Design review of a minibinder against a DUF7674 domain-containing protein

The target is a DUF7674 domain-containing protein from Bacillales.

Target sequence: MMNLIYKNIVQEMLKIIPQLLPFYEKELEDLWIKEGEIPPHVAFGNILNPFLMNQLQKQQLTIEDEQLLVRIFIFLENMALSNDVEIRNVVCVTVMARIGDDINVLKNALKYVGNETRRLSREVETLYGRKVNLNILQ

Starting binder sequence: MTKDEIKEEGLEILAETFPGVRFEKLPGGGFRLYVDPEVVDEVVAYIRELGKNNLRDFLLANALYQLLYQDLRRRR

In silico complex, binder last:
Amino acid sequence: MMNLIYKNIVQEMLKIIPQLLPFYEKELEDLWIKEGEIPPHVAFGNILNPFLMNQLQKQQLTIEDEQLLVRIFIFLENMALSNDVEIRNVVCVTVMARIGDDINVLKNALKYVGNETRRLSREVETLYGRKVNLNILQ
Amino acid sequence: MTKDEIKEEGLEILAETFPGVRFEKLPGGGFRLYVDPEVVDEVVAYIRELGKNNLRDFLLANALYQLLYQDLRRRR
Repeated sequence: MMNLIYKNIVQEMLKIIPQLLPFYEKELEDLWIKEGEIPPHVAFGNILNPFLMNQLQKQQLTIEDEQLLVRIFIFLENMALSNDVEIRNVVCVTVMARIGDDINVLKNALKYVGNETRRLSREVETLYGRKVNLNILQ
Repeated sequence: MTKDEIKEEGLEILAETFPGVRFEKLPGGGFRLYVDPEVVDEVVAYIRELGKNNLRDFLLANALYQLLYQDLRRRR
């Protein structure tokens, strides 16, 4: 599906990052959810974010790891460009708010972050008053 | 406003709104949310509606989702 819909963005995440599927399946087992999906904020927060934080902390990435990060941040930019505020909020308050918790991770992420994703990152950093982060986000 | 200040405000509202909800502050910082199984679906719906309005409510919704699902995980 080329057009992002809030109820489908978790499935789109899993298509782009098939490596997350075992973690998603474990999350389903750990929760009482038998049918349907984990809410996007929880799925991105509990499954994507730990992966991103781990990868963005590394001193060196393989070519394959860098290519995956590029695809992830292109997907996040597509979400950031959505006219659905619920989709933009996942990027802003779930993904980029978490990345901003660690200034070194945020610095490393800037290589991959698209323009609208960067704008959303500035919004959440403004709300939290994280002035050092705002300085590196310009 | 800090992340903890936003979380605490939202937890207070949630506990006031739903009788089966309570929370506590943890000694090292952070919070633990307790949600009776009977009200989980109503709480999820409430959090989603909250997360449609403005940036502050979006941050609150994210924090409440994270705490809710941490509580659900602990009950396995």

All structures here are computed, and every statement about binding is a prediction drawn from a modeled interface rather than a measurement.

1. The first variant changes leucine 72 to tyrosine in helix 3 of the binder, and it is a poorer predicted binder than the starting design. An aliphatic side chain becomes a larger aromatic one, but neither sequence can be placed on the target with confidence, so contacts cannot explain the difference. The starting design remains the template, the best design so far on which each new variant is built.

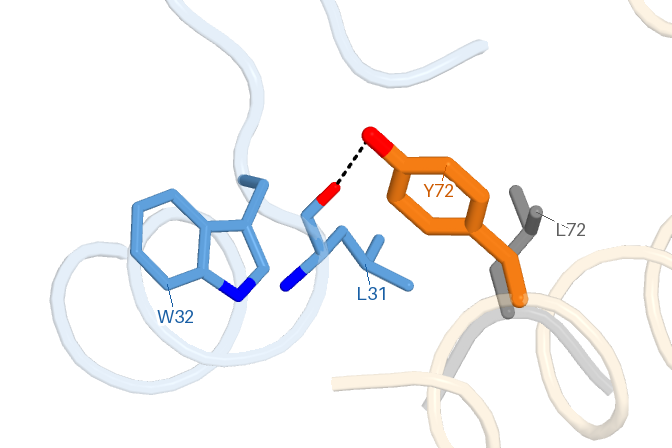
Binder leucine 72 to tyrosine, with the old side chain in gray, the new one in orange, and target residues Leu31 and Trp32 in blue. Throughout, dashed lines are the polar contacts of just the one model drawn; the text counts only contacts that most of the models share.

2. Changing arginine 73 to tyrosine, also in helix 3, is expected to hurt. The substitution trades a flexible, positively charged side chain for a neutral ring. The binder's position is uncertain both before and after, so whether the lost charge is responsible remains open. Arg73 stays.

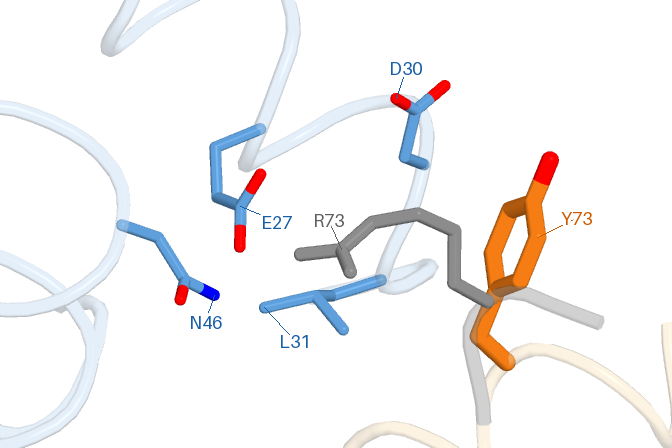
Binder arginine 73 to tyrosine, shown with target Glu27, Asp30, Leu31 and Asn46.

3. With valine 40 to serine in helix 2, predicted affinity is lower than the template's. Serine is smaller and more polar than valine and could alter the binder's own packing, but there is no dependable model of the complex to show a cause. The substitution is dropped.

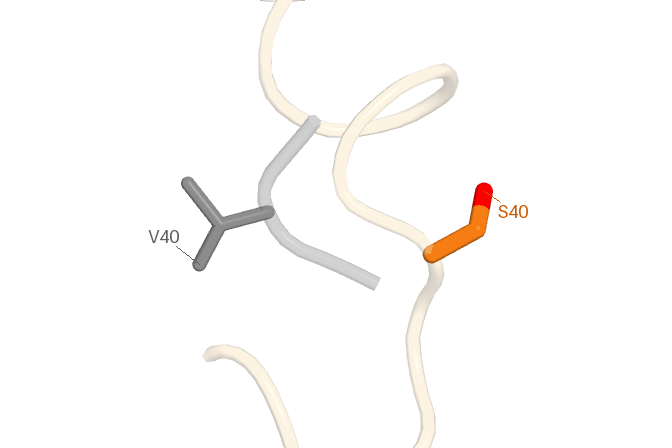
Binder valine 40 to serine, with the old binder laid onto the new pose and no target residue near enough to be drawn.

4. Leucine 55 to tyrosine, in helix 3, gives a poorer predicted binder. Tyrosine needs more room than leucine and brings a polar hydroxyl, though neither feature can be blamed while the binding mode is unresolved. The template keeps Leu55.

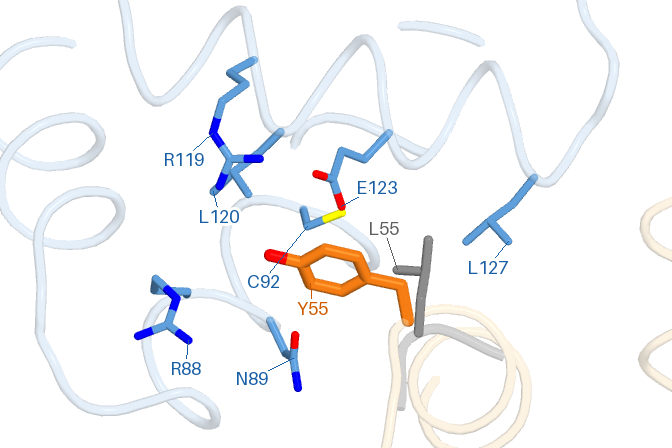
Binder leucine 55 to tyrosine, among target residues including Asn89, Cys92, Glu123 and Leu127.

5. The substitution of lysine 52 to threonine in helix 2 lowers predicted affinity. It removes a positive charge and introduces a beta-branched residue, which helices generally accommodate less well. Either might matter, but neither version docks reliably enough to tell, and Lys52 is retained.

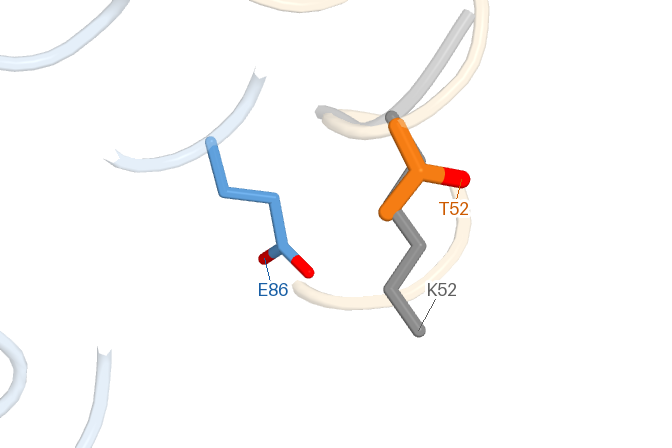
Binder lysine 52 to threonine, shown with target Glu86.

6. Changing tyrosine 69 to glutamine in helix 3 is expected to hurt binding. A broad aromatic surface gives way to a flexible polar amide. Again the models offer no trustworthy contacts to interpret, and the starting design is still the template.

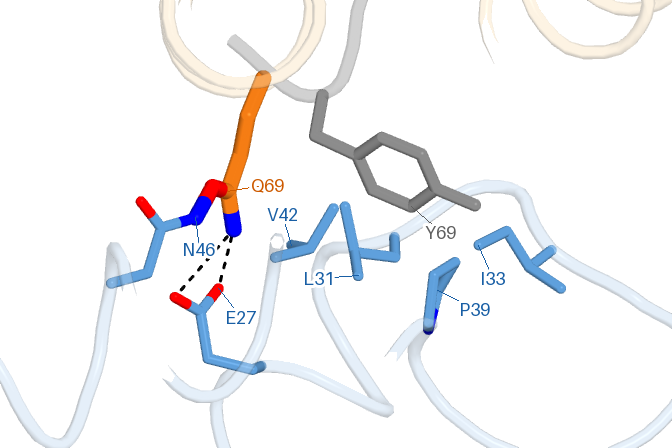
Binder tyrosine 69 to glutamine, with target residues including Leu31, Ile33, Pro39 and Val42.

7. Glutamine 66 to methionine, in helix 3, makes a better predicted binder. Where the template has no well-defined position on the target, this variant does, with Met66 resting against target Val42 and Gly45. Valine and the surface left exposed by glycine offer little to a polar amide, so a flexible, nonpolar side chain plausibly fits them better. This variant becomes the template.

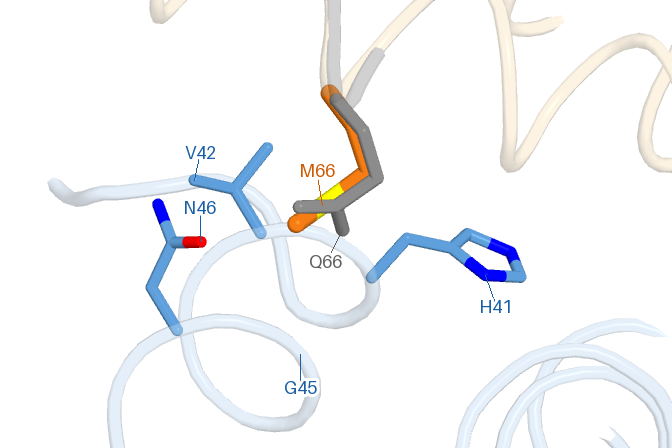
Binder glutamine 66 to methionine, shown with target His41, Val42, Gly45 and Asn46.

8. Predicted affinity is lower for lysine 3 to arginine in helix 1. In the template, Lys3 forms a salt bridge with target Asp101 and lies against target Tyr128, close to the like charge of target Arg130. With arginine, the complex is no longer modeled with confidence. Since the charge is unchanged, the bulkier guanidinium group may be harder to accommodate beside Arg130. Lys3 stays.

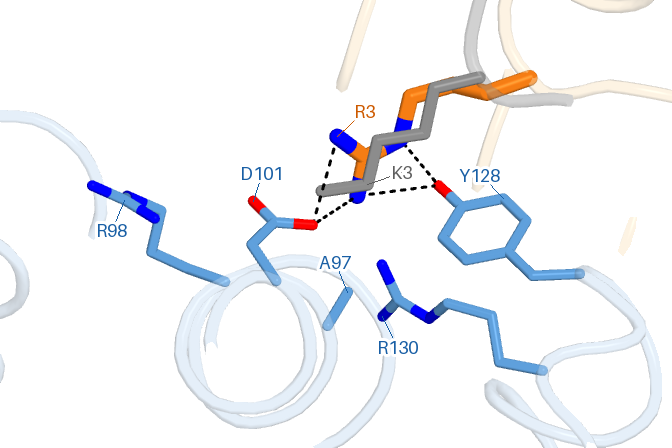
Binder lysine 3 to arginine, shown with target Ala97, Arg98, Asp101, Tyr128 and Arg130.

9. The variant carrying arginine 48 to alanine in helix 2 is a poorer predicted binder. Arg48 leans on target Tyr6 and makes a salt bridge with target Glu86, and with alanine the binder's placement becomes uncertain. A methyl group has neither the reach nor the charge for these interactions, which suggests that they help anchor the binder. The template is unchanged.

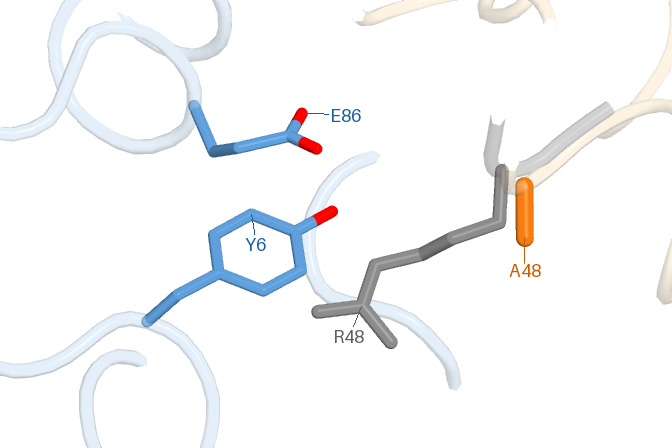
Binder arginine 48 to alanine, shown with target Tyr6 and Glu86.

10. Changing leucine 59 to alanine in helix 3 is expected to help. Leu59 contacts target Val93, Val124, Leu127 and Tyr128, whereas Ala59 keeps only Val93 and Tyr128. Elsewhere, binder Ile6 comes into contact with target Leu127. The leucine may crowd this patch, so that trimming it lets the binder settle more comfortably despite the lost contacts. Ala59 joins Met66 in the template.

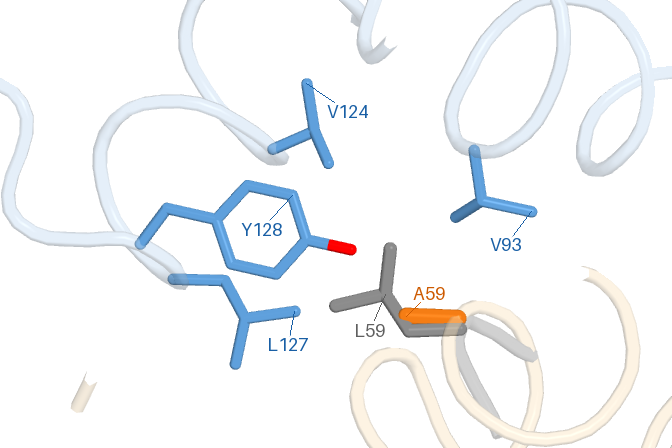
Binder leucine 59 to alanine, shown with target Val93, Val124, Leu127 and Tyr128.

11. Arginine 48 to histidine, in helix 2, lowers predicted affinity. His48 only grazes target Glu86, giving up both the salt bridge and the contact with target Tyr6. Further away, binder Tyr65 loses its packing against target Pro39, His41 and Val42. Histidine is shorter than arginine and mostly neutral, so this result and the alanine one both point to a need for a long, positive side chain. Arg48 is kept.

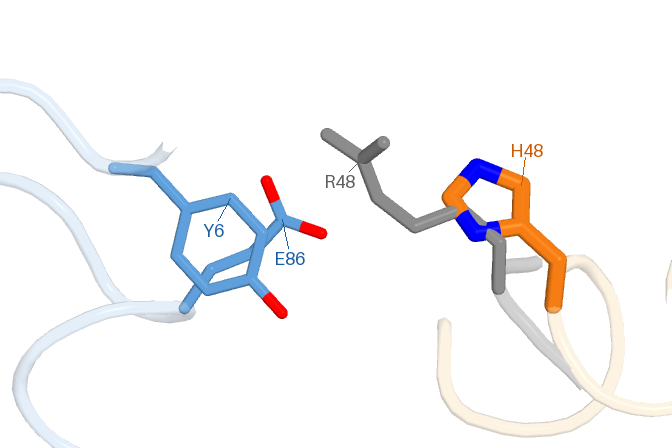
Binder arginine 48 to histidine, shown with target Tyr6 and Glu86.

12. Phenylalanine 58 to alanine, in helix 3, gives a far better predicted binder. The phenylalanine touches target Val85, Asn89 and Val93, while the alanine retains Asn89 and Val93 and gives up Val85. The contacts alone do not account for so large a gain. One reading is that the ring holds the helix away from the target, whereas a methyl group allows a snug fit, as proposed for position 59. Ala58 is carried forward.

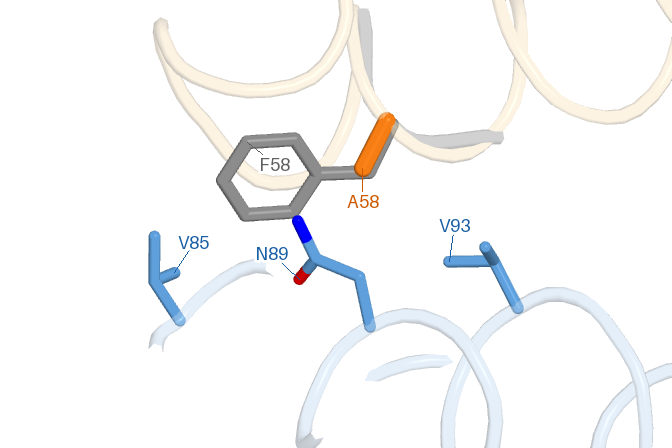
Binder phenylalanine 58 to alanine, shown with target Val85, Asn89 and Val93.

13. With arginine 56 to serine in helix 3, predicted affinity is essentially unchanged. Arg56 lies against target Leu127, which serine scarcely reaches. Neither that packing nor the positive charge appears to contribute much on balance. The template keeps Arg56.

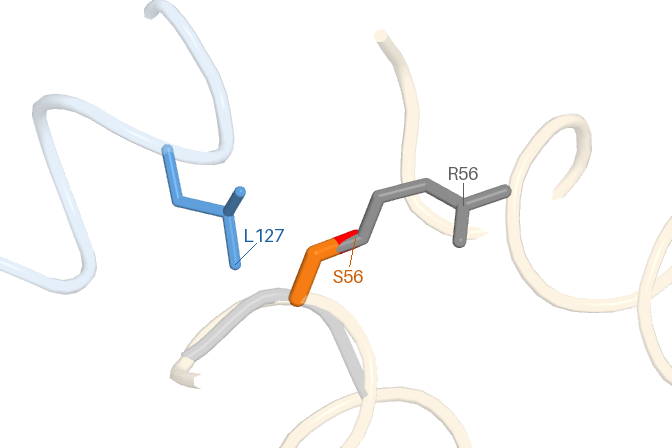
Binder arginine 56 to serine, shown with target Leu127.

14. Changing alanine 59 to tyrosine in helix 3 is expected to hurt. In the current template Ala59 touches only target Val93, and tyrosine adds target Tyr128. Binder Asn62 and Arg73 also gain packing against target His41 and Asp30, respectively, while binder Ile6 parts from target Leu127. Both leucine and tyrosine reach more of the target than alanine yet fare worse, consistent with limited room at this position. Ala59 stays.

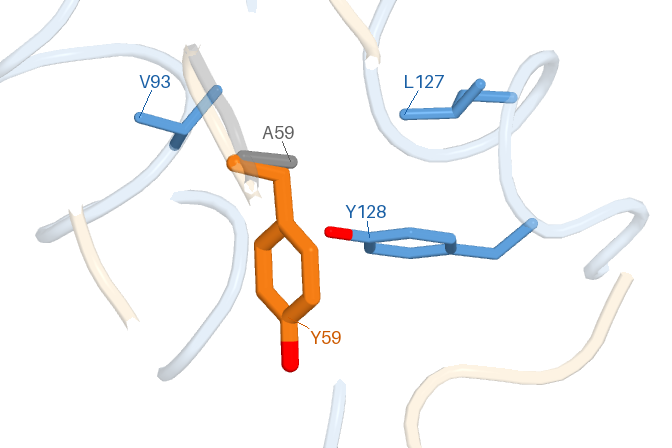
Binder alanine 59 to tyrosine, shown with target Val93, Leu127 and Tyr128.

15. Predicted affinity is higher for arginine 56 to lysine in helix 3. Lysine only brushes target Leu127, against which the arginine rests, and binder Ile6 loses its contact with that residue. However, binder Met1 gains a backbone-to-backbone hydrogen bond with Leu127, and binder Lys3 now touches target Ala97 and hydrogen bonds to its backbone. The benefit may therefore come indirectly, from a reseated N-terminus. Serine also loosens the Leu127 contact without any gain, so the local contacts do not explain why lysine helps. Lys56 enters the template.

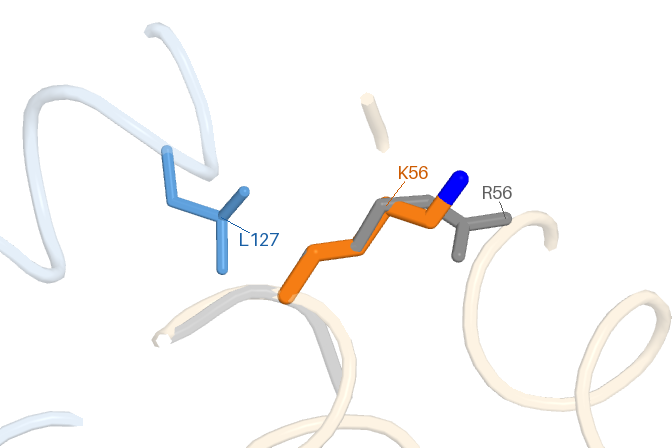
Binder arginine 56 to lysine, shown with target Leu127.

16. Arginine 76 to lysine, in the loop at the binder's C-terminus, leaves predicted affinity about level. Arg76 hydrogen bonds to the backbone of target Asp30 and Leu31 and lies against target Leu31 and Trp32, while lysine keeps only the Trp32 contact. Hydrogen bonds at a chain end may be worth little, given its likely mobility and competition from water. The substitution is not adopted.

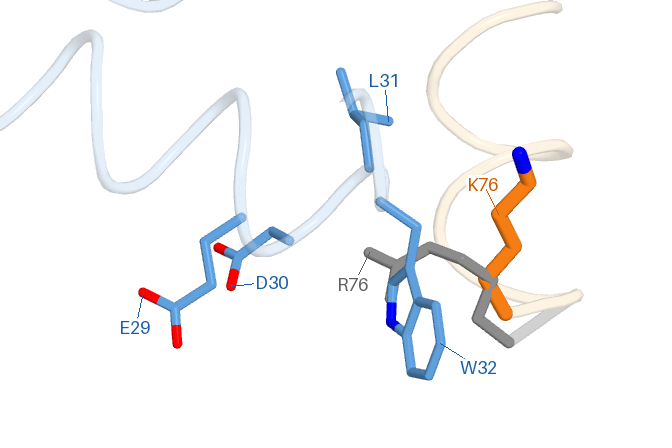
Binder arginine 76 to lysine, shown with target Glu29, Asp30, Leu31 and Trp32.

The best design overall is variant 15, which combines glutamine 66 to methionine, leucine 59 to alanine, phenylalanine 58 to alanine and arginine 56 to lysine. It is a far better predicted binder than the starting design, and its interface is modeled with confidence.

Final binder sequence: MTKDEIKEEGLEILAETFPGVRFEKLPGGGFRLYVDPEVVDEVVAYIRELGKNNLKDAALANALYMLLYQDLRRRR

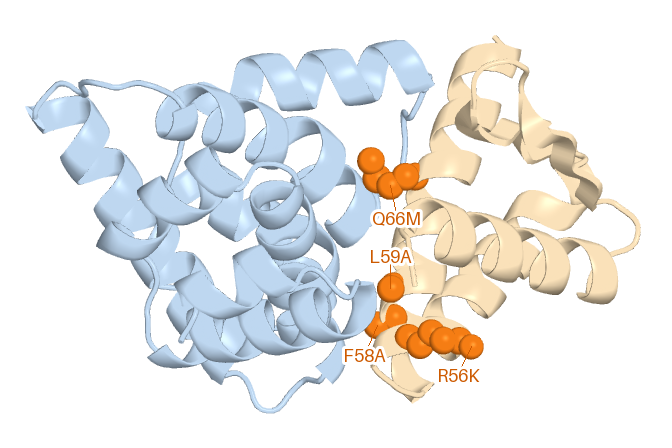
The whole final complex, with the target in pale blue, the binder in pale orange, and side chains that differ from the start as orange spheres.

For this target, the predictions favor an interface centered on binder helix 3, with small side chains facing target Asn89 and Val93. Alanine is preferred at binder positions 58 and 59, with the larger predicted gain at 58. Nearby, binder Asn62 hydrogen bonds to target His41, Thr94 and the Val93 backbone, although no variant tests it. Further along, the models favor nonpolar and aromatic surface: binder Met66 against target Val42 and Gly45, and binder Tyr69 against target Leu31, Pro39 and Val42, alongside the binder's untested Tyr65.

Around this center, the predictions favor long, positive side chains opposite the target's acidic residues. In the final model, binder Arg48 and Lys52 pair with target Glu86, binder Lys3 with target Asp101, and binder Arg73 with target Glu27 and Asp30. These pairings may explain in hindsight the poorer results at positions 52 and 73. Lysine is preferred to arginine at binder positions 3 and 56, while either serves at 76.

The predictions argue against bulky residues at binder positions 58 and 59, tyrosine in place of leucine at 55 or 72, glutamine at 66 or 69, serine at 40, and the removal of charge at 48, 52 or 73. They favor a close, uncrowded fit along helix 3, flanked by salt bridges, even where a larger side chain would touch more of the target.